The target was a DNA primase/polymerase bifunctional N-terminal domain-containing protein from Streptomyces, possibly a single domain of it: MSHNPFTHWLARAATDPHATVHLWDMGCTAPLLTGRRWDVVQVDFALATAAVAELRAQGHHVGPYLMSGTERAMWWLLPLGAGRGFVTEEGVIVYPPGWALLSPPPGKYLRDRVWVLPEEEEGDGQGPRLTSPGSLRAALDAAGRALARKAAAPAR

The starting design was a 67-residue minibinder: MSERERAKRMFFYVAKIMKKRLDALKEAGKEKKVEGTKETFRDFVRVMKPQLPDDEEVDRVIEDFFK

A model of the two together, with the target as the first chain:
Amino acid sequence: MSHNPFTHWLARAATDPHATVHLWDMGCTAPLLTGRRWDVVQVDFALATAAVAELRAQGHHVGPYLMSGTERAMWWLLPLGAGRGFVTEEGVIVYPPGWALLSPPPGKYLRDRVWVLPEEEEGDGQGPRLTSPGSLRAALDAAGRALARKAAAPAR
Amino acid sequence: MSERERAKRMFFYVAKIMKKRLDALKEAGKEKKVEGTKETFRDFVRVMKPQLPDDEEVDRVIEDFFK
Repeated sequence: MSHNPFTHWLARAATDPHATVHLWDMGCTAPLLTGRRWDVVQVDFALATAAVAELRAQGHHVGPYLMSGTERAMWWLLPLGAGRGFVTEEGVIVYPPGWALLSPPPGKYLRDRVWVLPEEEEGDGQGPRLTSPGSLRAALDAAGRALARKAAAPAR
Repeated sequence: MSERERAKRMFFYVAKIMKKRLDALKEAGKEKKVEGTKETFRDFVRVMKPQLPDDEEVDRVIEDFFK
């Protein structure tokens, strides 16, 4: 009965949090709804991994994100409402409120998905600190420019 | 294919793309971005290692990343 410390915090985004935790205990994925507790931006792997490195290089906080090997993408959790500051474009998909994000149990790899979460919960009952939308936008822009320069450069 | 084998394939794929970026950043002298990439990979290892088979190939990939 020892759950990951973020289990209940994540489950609060579901229509029925208790049923969701039960599904996770049974080894199933469960849908979490966007726009309920946080917003979601999906970013392709190459751009996303570069953006995380940019965030860290600039000393910005990297909040929770979900990874999928099948989709080759990451999903960042952003403060509620922050999705309105993003525009869907190449390699970046903004989820509108009410979409489903299929989630493994936190702390476990399931159906080729895994959460990257902080080791300890920050703040009692408040959940982990989320990624700043302004910082993420800047990091995606910087990462996109870096990838474009690399693709355009002649082979050495 | 088992979940552990799928996890190992994903881990190697991500490690490979991140290693190529890490090496390019080292060559370009972008020290802050080198450290950011290392930190990102450490978080990825922390999350994935318990899901992976306990084998020498996984350990070698991790070791080689930081060389």

Two binder helices lay across the site. At one end, binder A7, M10, F44, V47, M48 and Q51 gathered around a largely hydrophobic patch formed by target M67, Y109, V114 and V116. Further along, the binder met a target helix that offered F45, A50 and V52 for packing and E54 and R56 for salt bridges. All structures here were computed, and every change in binding reflects how a prediction model rated the interface, with nothing measured.

Each mutant was made from, and compared with, the best binder up to that point, called the parent sequence.

## E39→Q

Binder E39, on the second helix, formed a salt bridge with target R56. Replacing it with glutamine left the ranking about the same, and the edit was not kept. Q39 still lay against R56 without the charge pair, which may have been dispensable because binder D43 also paired with that arginine.

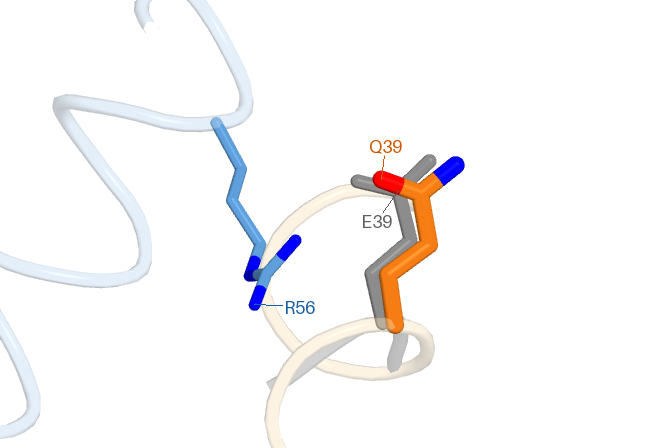
E39→Q beside target R56, with the old side chain in gray, the new one in orange and the target in blue. Throughout, dashed lines are the polar contacts of just the one model drawn; the discussion ignores those that don't recur across predictions.

## E3→R

Near the start of the first helix, binder E3 hydrogen-bonded to the backbone of target R111. With arginine here, predicted affinity fell sharply. R3 lost that bond and only grazed target Y109 and L110, while binder V47 parted from target V114. A positive charge near R111 was probably unwelcome.

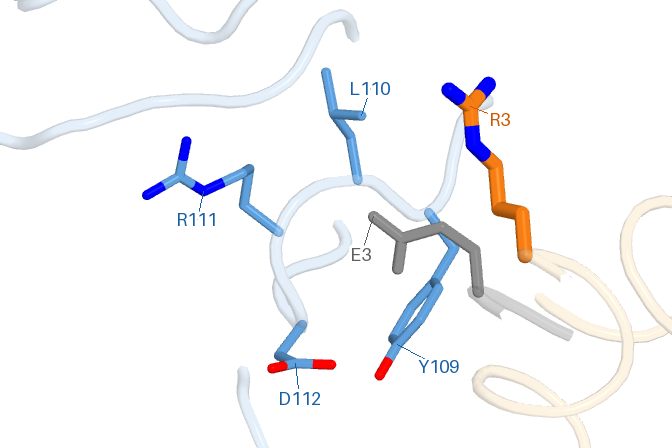
E3→R with target Y109, L110, R111 and D112.

## E39→L

This edit put leucine in place of the glutamate paired with target R56. Predicted binding hardly moved, so the parent sequence stood. L39 rested against R56, suggesting that contact with the arginine was enough at this position, whatever the polarity.

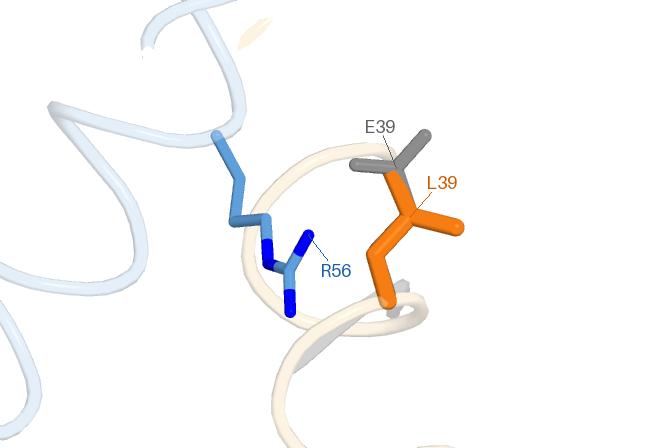
E39→L next to target R56.

## A7→T

Binder A7, on the first helix, sat against target Y109. The threonine mutant ranked far worse. It could not be placed reliably on the target, so its contacts are unknown, but a branched side chain may not have fitted where a methyl group had.

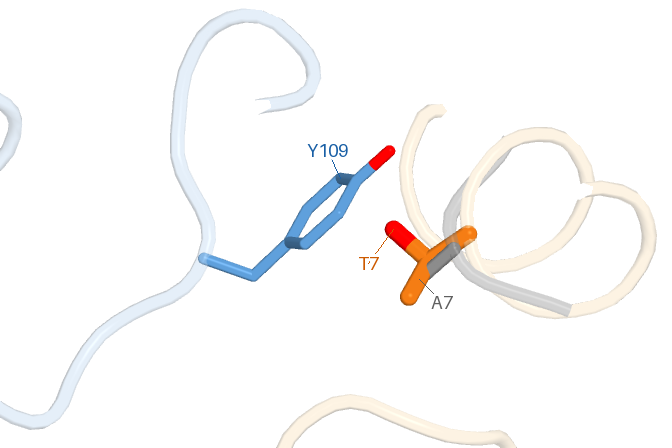
A7→T, overlaid on the parent sequence's pose, with target Y109.

## K30→E

Binder K30 lay in the loop between the helices and made no lasting contact with the target. Reversing its charge was predicted to strengthen binding, and this mutant became the parent sequence. E30 stayed clear of the target too. Elsewhere, binder R6 met target Y109 and binder I17 met target F45, while binder E3 and Q51 lost hydrogen bonds to target R111 and G107, respectively. These shifts do not clearly explain the gain, though an acid might have eased repulsion in this lysine-rich stretch of the binder.

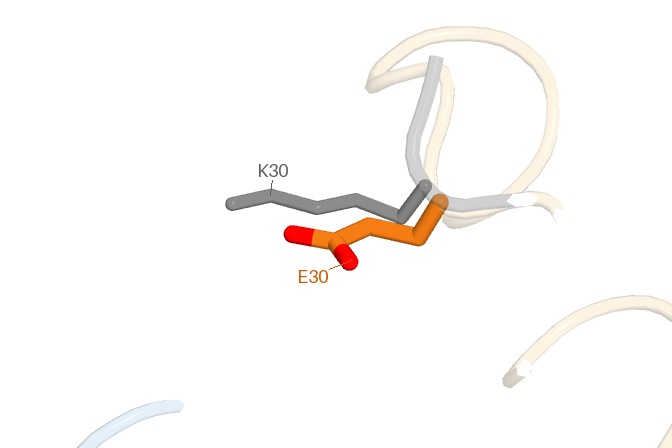
K30→E, with no target residue near enough to draw.

## A7→I

Isoleucine replaced the alanine facing target Y109. The result was expected to be a much weaker binder, and no trustworthy bound arrangement emerged. Any benefit from the extra hydrophobic surface was probably outweighed by its bulk.

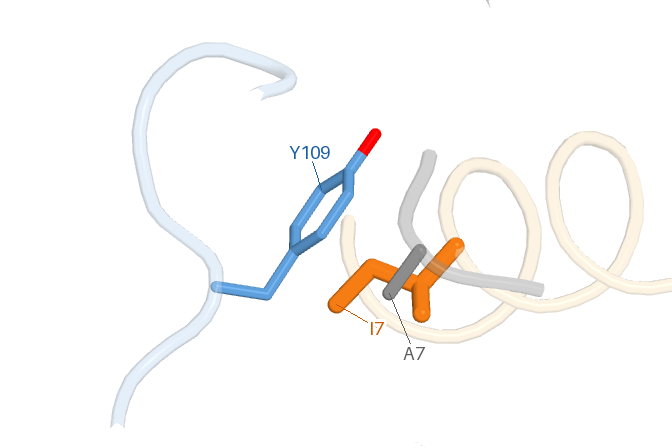
A7→I beside target Y109.

## R6→K and K33→F

Binder R6 leaned on target Y109 and shared a backbone hydrogen bond with it, while binder K33 formed a salt bridge with target E54. Together, the two edits were predicted to weaken binding greatly. K6 only brushed Y109, and F33 lay against target A53 and A146, with binder K32 taking over the bridge to E54. Binder M10 and V14 both lost target M67, hinting that the first helix had shifted. Neither edit can be blamed alone.

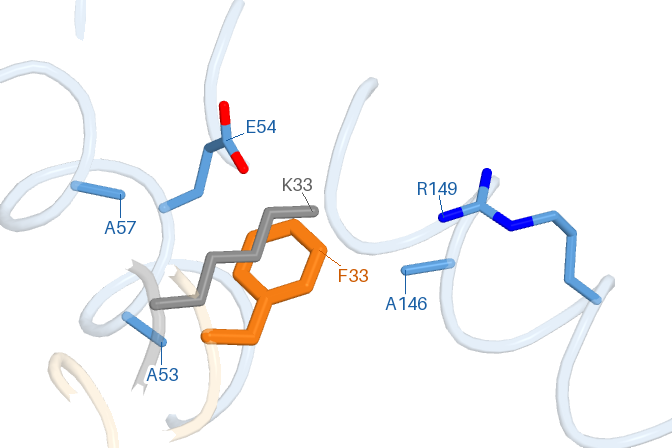
K33→F among target A53, E54, A57, A146 and R149.

## M10→V

Binder M10 reached across target M67, S68, G69 and Y109. Shortening it to valine made predicted affinity fall steeply. V10 retained only G69, and binder R6 came off Y109. Valine seemed too short to span this patch.

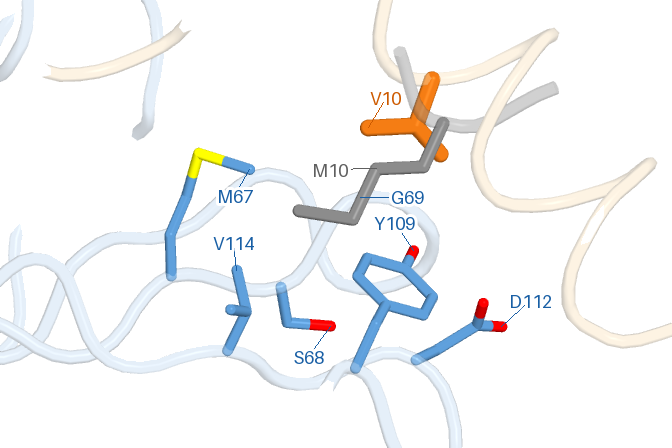
M10→V with target M67, S68, G69, Y109, D112 and V114.

## A7→L

Leucine, which branches further from the backbone than isoleucine, took the place of A7 against target Y109. This mutant ranked far worse. L7 still touched the tyrosine, but binder M48 no longer did, as though the larger residue had wedged them apart.

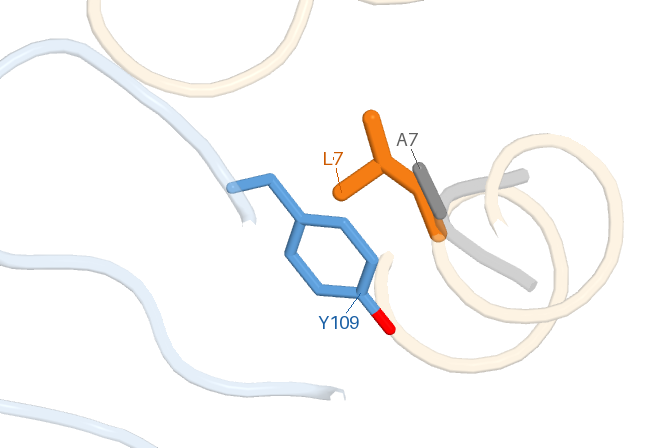
A7→L next to target Y109.

## F44→L

On the second helix, binder F44 contacted target M67. The leucine mutant ranked level with the parent sequence and was set aside. L44 reached the same methionine, so an aromatic ring appeared unnecessary.

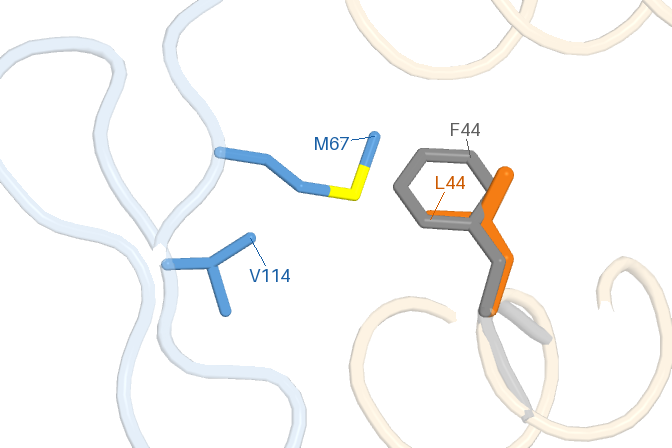
F44→L with target M67 and V114.

## A7→V

Valine added two methyl groups to the alanine beside target Y109. Predicted affinity fell a long way, and the binder's placement became uncertain. Since valine resembles threonine in shape but is nonpolar, size was the likelier problem for both.

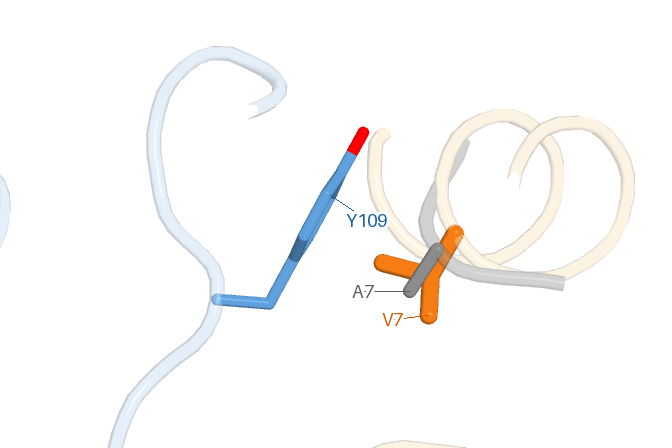
A7→V alongside target Y109.

## R21→G

Binder R21, on the first helix, rested on target A50 and hydrogen-bonded to the backbone of target A46. Removing its side chain made little difference to predicted binding, and the edit was dropped. G21 made no persistent contact, which implied that the arginine had contributed little overall.

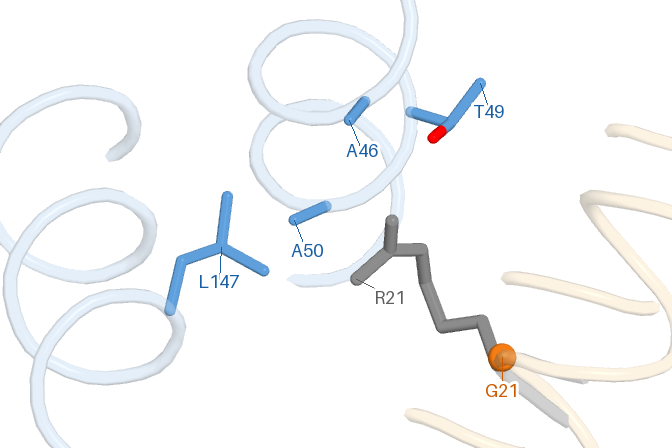
R21→G with target A46, T49, A50 and L147.

## A7→T and Q51→A

Both original binder residues touched target Y109, and Q51 also hydrogen-bonded to its backbone and lay along target K108. The double mutant was expected to be a far weaker binder. It had no dependable pose to inspect. A7→T had been very costly alone in the starting design, so this said little about Q51→A.

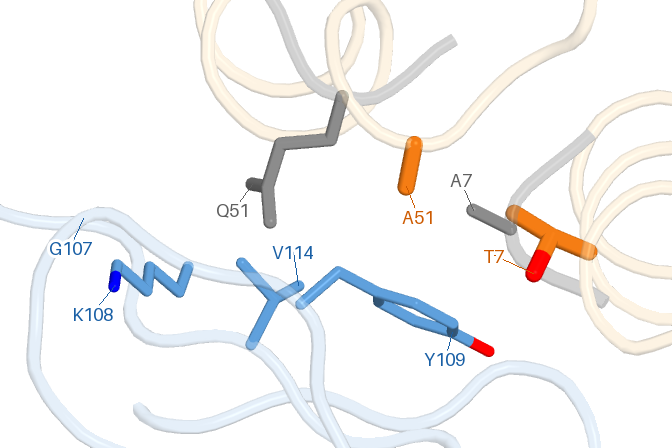
A7→T and Q51→A with target G107, K108, Y109 and V114.

## R21→E

This edit reversed the charge of the arginine facing target A46 and A50. The ranking was essentially unchanged, and the parent sequence stayed. E21 hydrogen-bonded to target T49 instead, and binder K33 picked up target A53. With arginine, glycine and glutamate faring alike, charge seemed unimportant here.

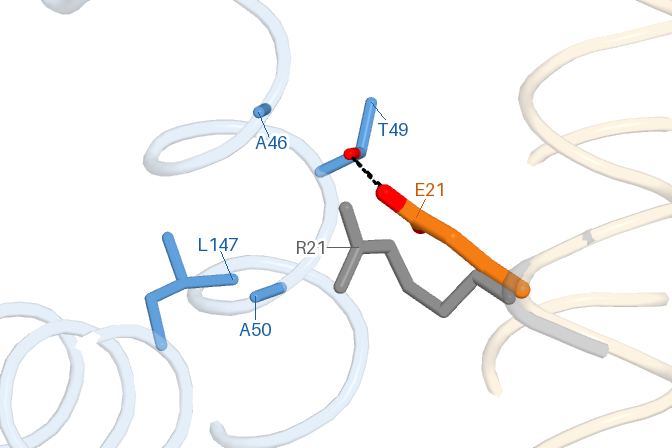
R21→E near target A46, T49, A50 and L147.

## M10→F

Phenylalanine replaced the methionine spanning target M67, S68, G69 and Y109. Predicted affinity rose, and the edit joined K30→E in the parent sequence. F10 kept those partners and added target V114, although binder V47 lost V114 and binder R6 lost Y109. The ring probably filled a hollow that methionine had occupied partly and valine poorly.

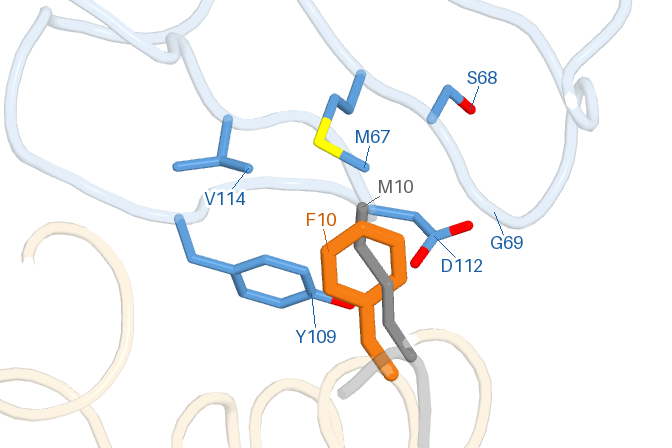
M10→F among target M67, S68, G69, Y109, D112 and V114.

## Q51→R

Binder Q51 lay against target K108 and Y109, hydrogen-bonding to the latter's backbone. Arginine was predicted to weaken binding severely. R51 touched both residues but lacked the hydrogen bond, and binder F10 lost target V114 while binder Y13 lost its bond to target R72. The longer side chain may have missed the backbone while bringing a positive charge close to K108.

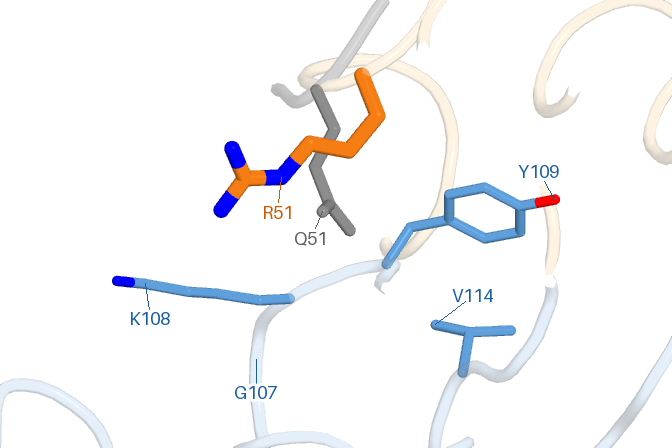
Q51→R with target G107, K108, Y109 and V114.

## R21→Y and L25→Y

In this parent sequence, binder R21 touched target A50, and binder L25, a helical turn further on, had no regular partner. The mutant with tyrosine at both positions ranked better and was kept. Y21 lay across target A46, T49, A50 and L147 and hydrogen-bonded to the A46 backbone. Binder Y25 and K33 reached target A53, while binder Y13 let go of target R72. The rings plausibly covered an alanine-rich surface that had been underused, but their separate contributions are unknown.

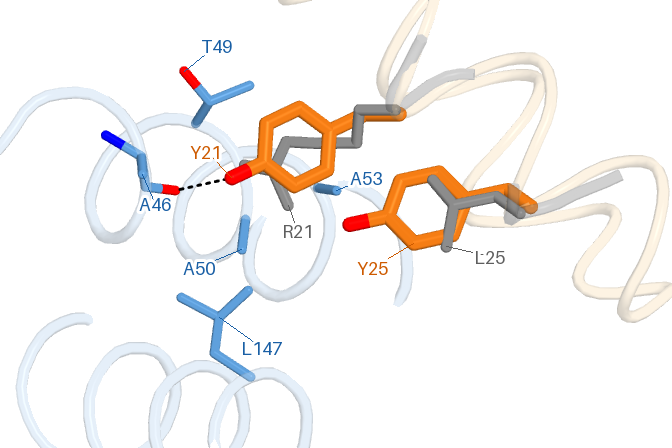
R21→Y and L25→Y with target A46, T49, A50, A53 and L147.

## The resulting design

The best design carried M10→F, R21→Y, L25→Y and K30→E: MSERERAKRFFFYVAKIMKKYLDAYKEAGEEKKVEGTKETFRDFVRVMKPQLPDDEEVDRVIEDFFK

It ranked far better than the starting design, and its interface was predicted with confidence.

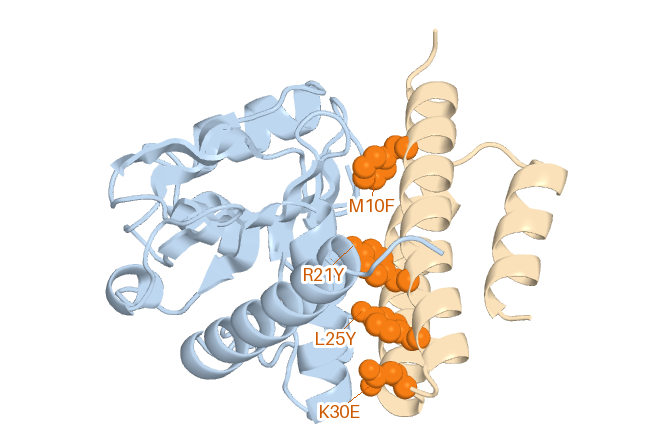
The whole final complex, with the target pale blue, the binder pale orange and the side chains changed from the start as orange spheres.

The predictions favored, above all, a close fit around target Y109. That meant alanine at binder position 7, a large hydrophobic side chain at 10, where phenylalanine did best, and glutamine at 51 to bond with the target backbone. Binder V14, I17, V47 and M48 supplied further hydrophobic contacts but were never varied.

Along the target helix, the predictions favored tyrosines at binder positions 21 and 25, tested only as a pair. Away from the interface, they preferred glutamate to lysine at 30. Binder position 39 tolerated neutral residues, and 44 accepted leucine. The changes to avoid were anything larger than alanine at 7, a short branched residue at 10, arginine at 3 or 51, and R6→K combined with K33→F.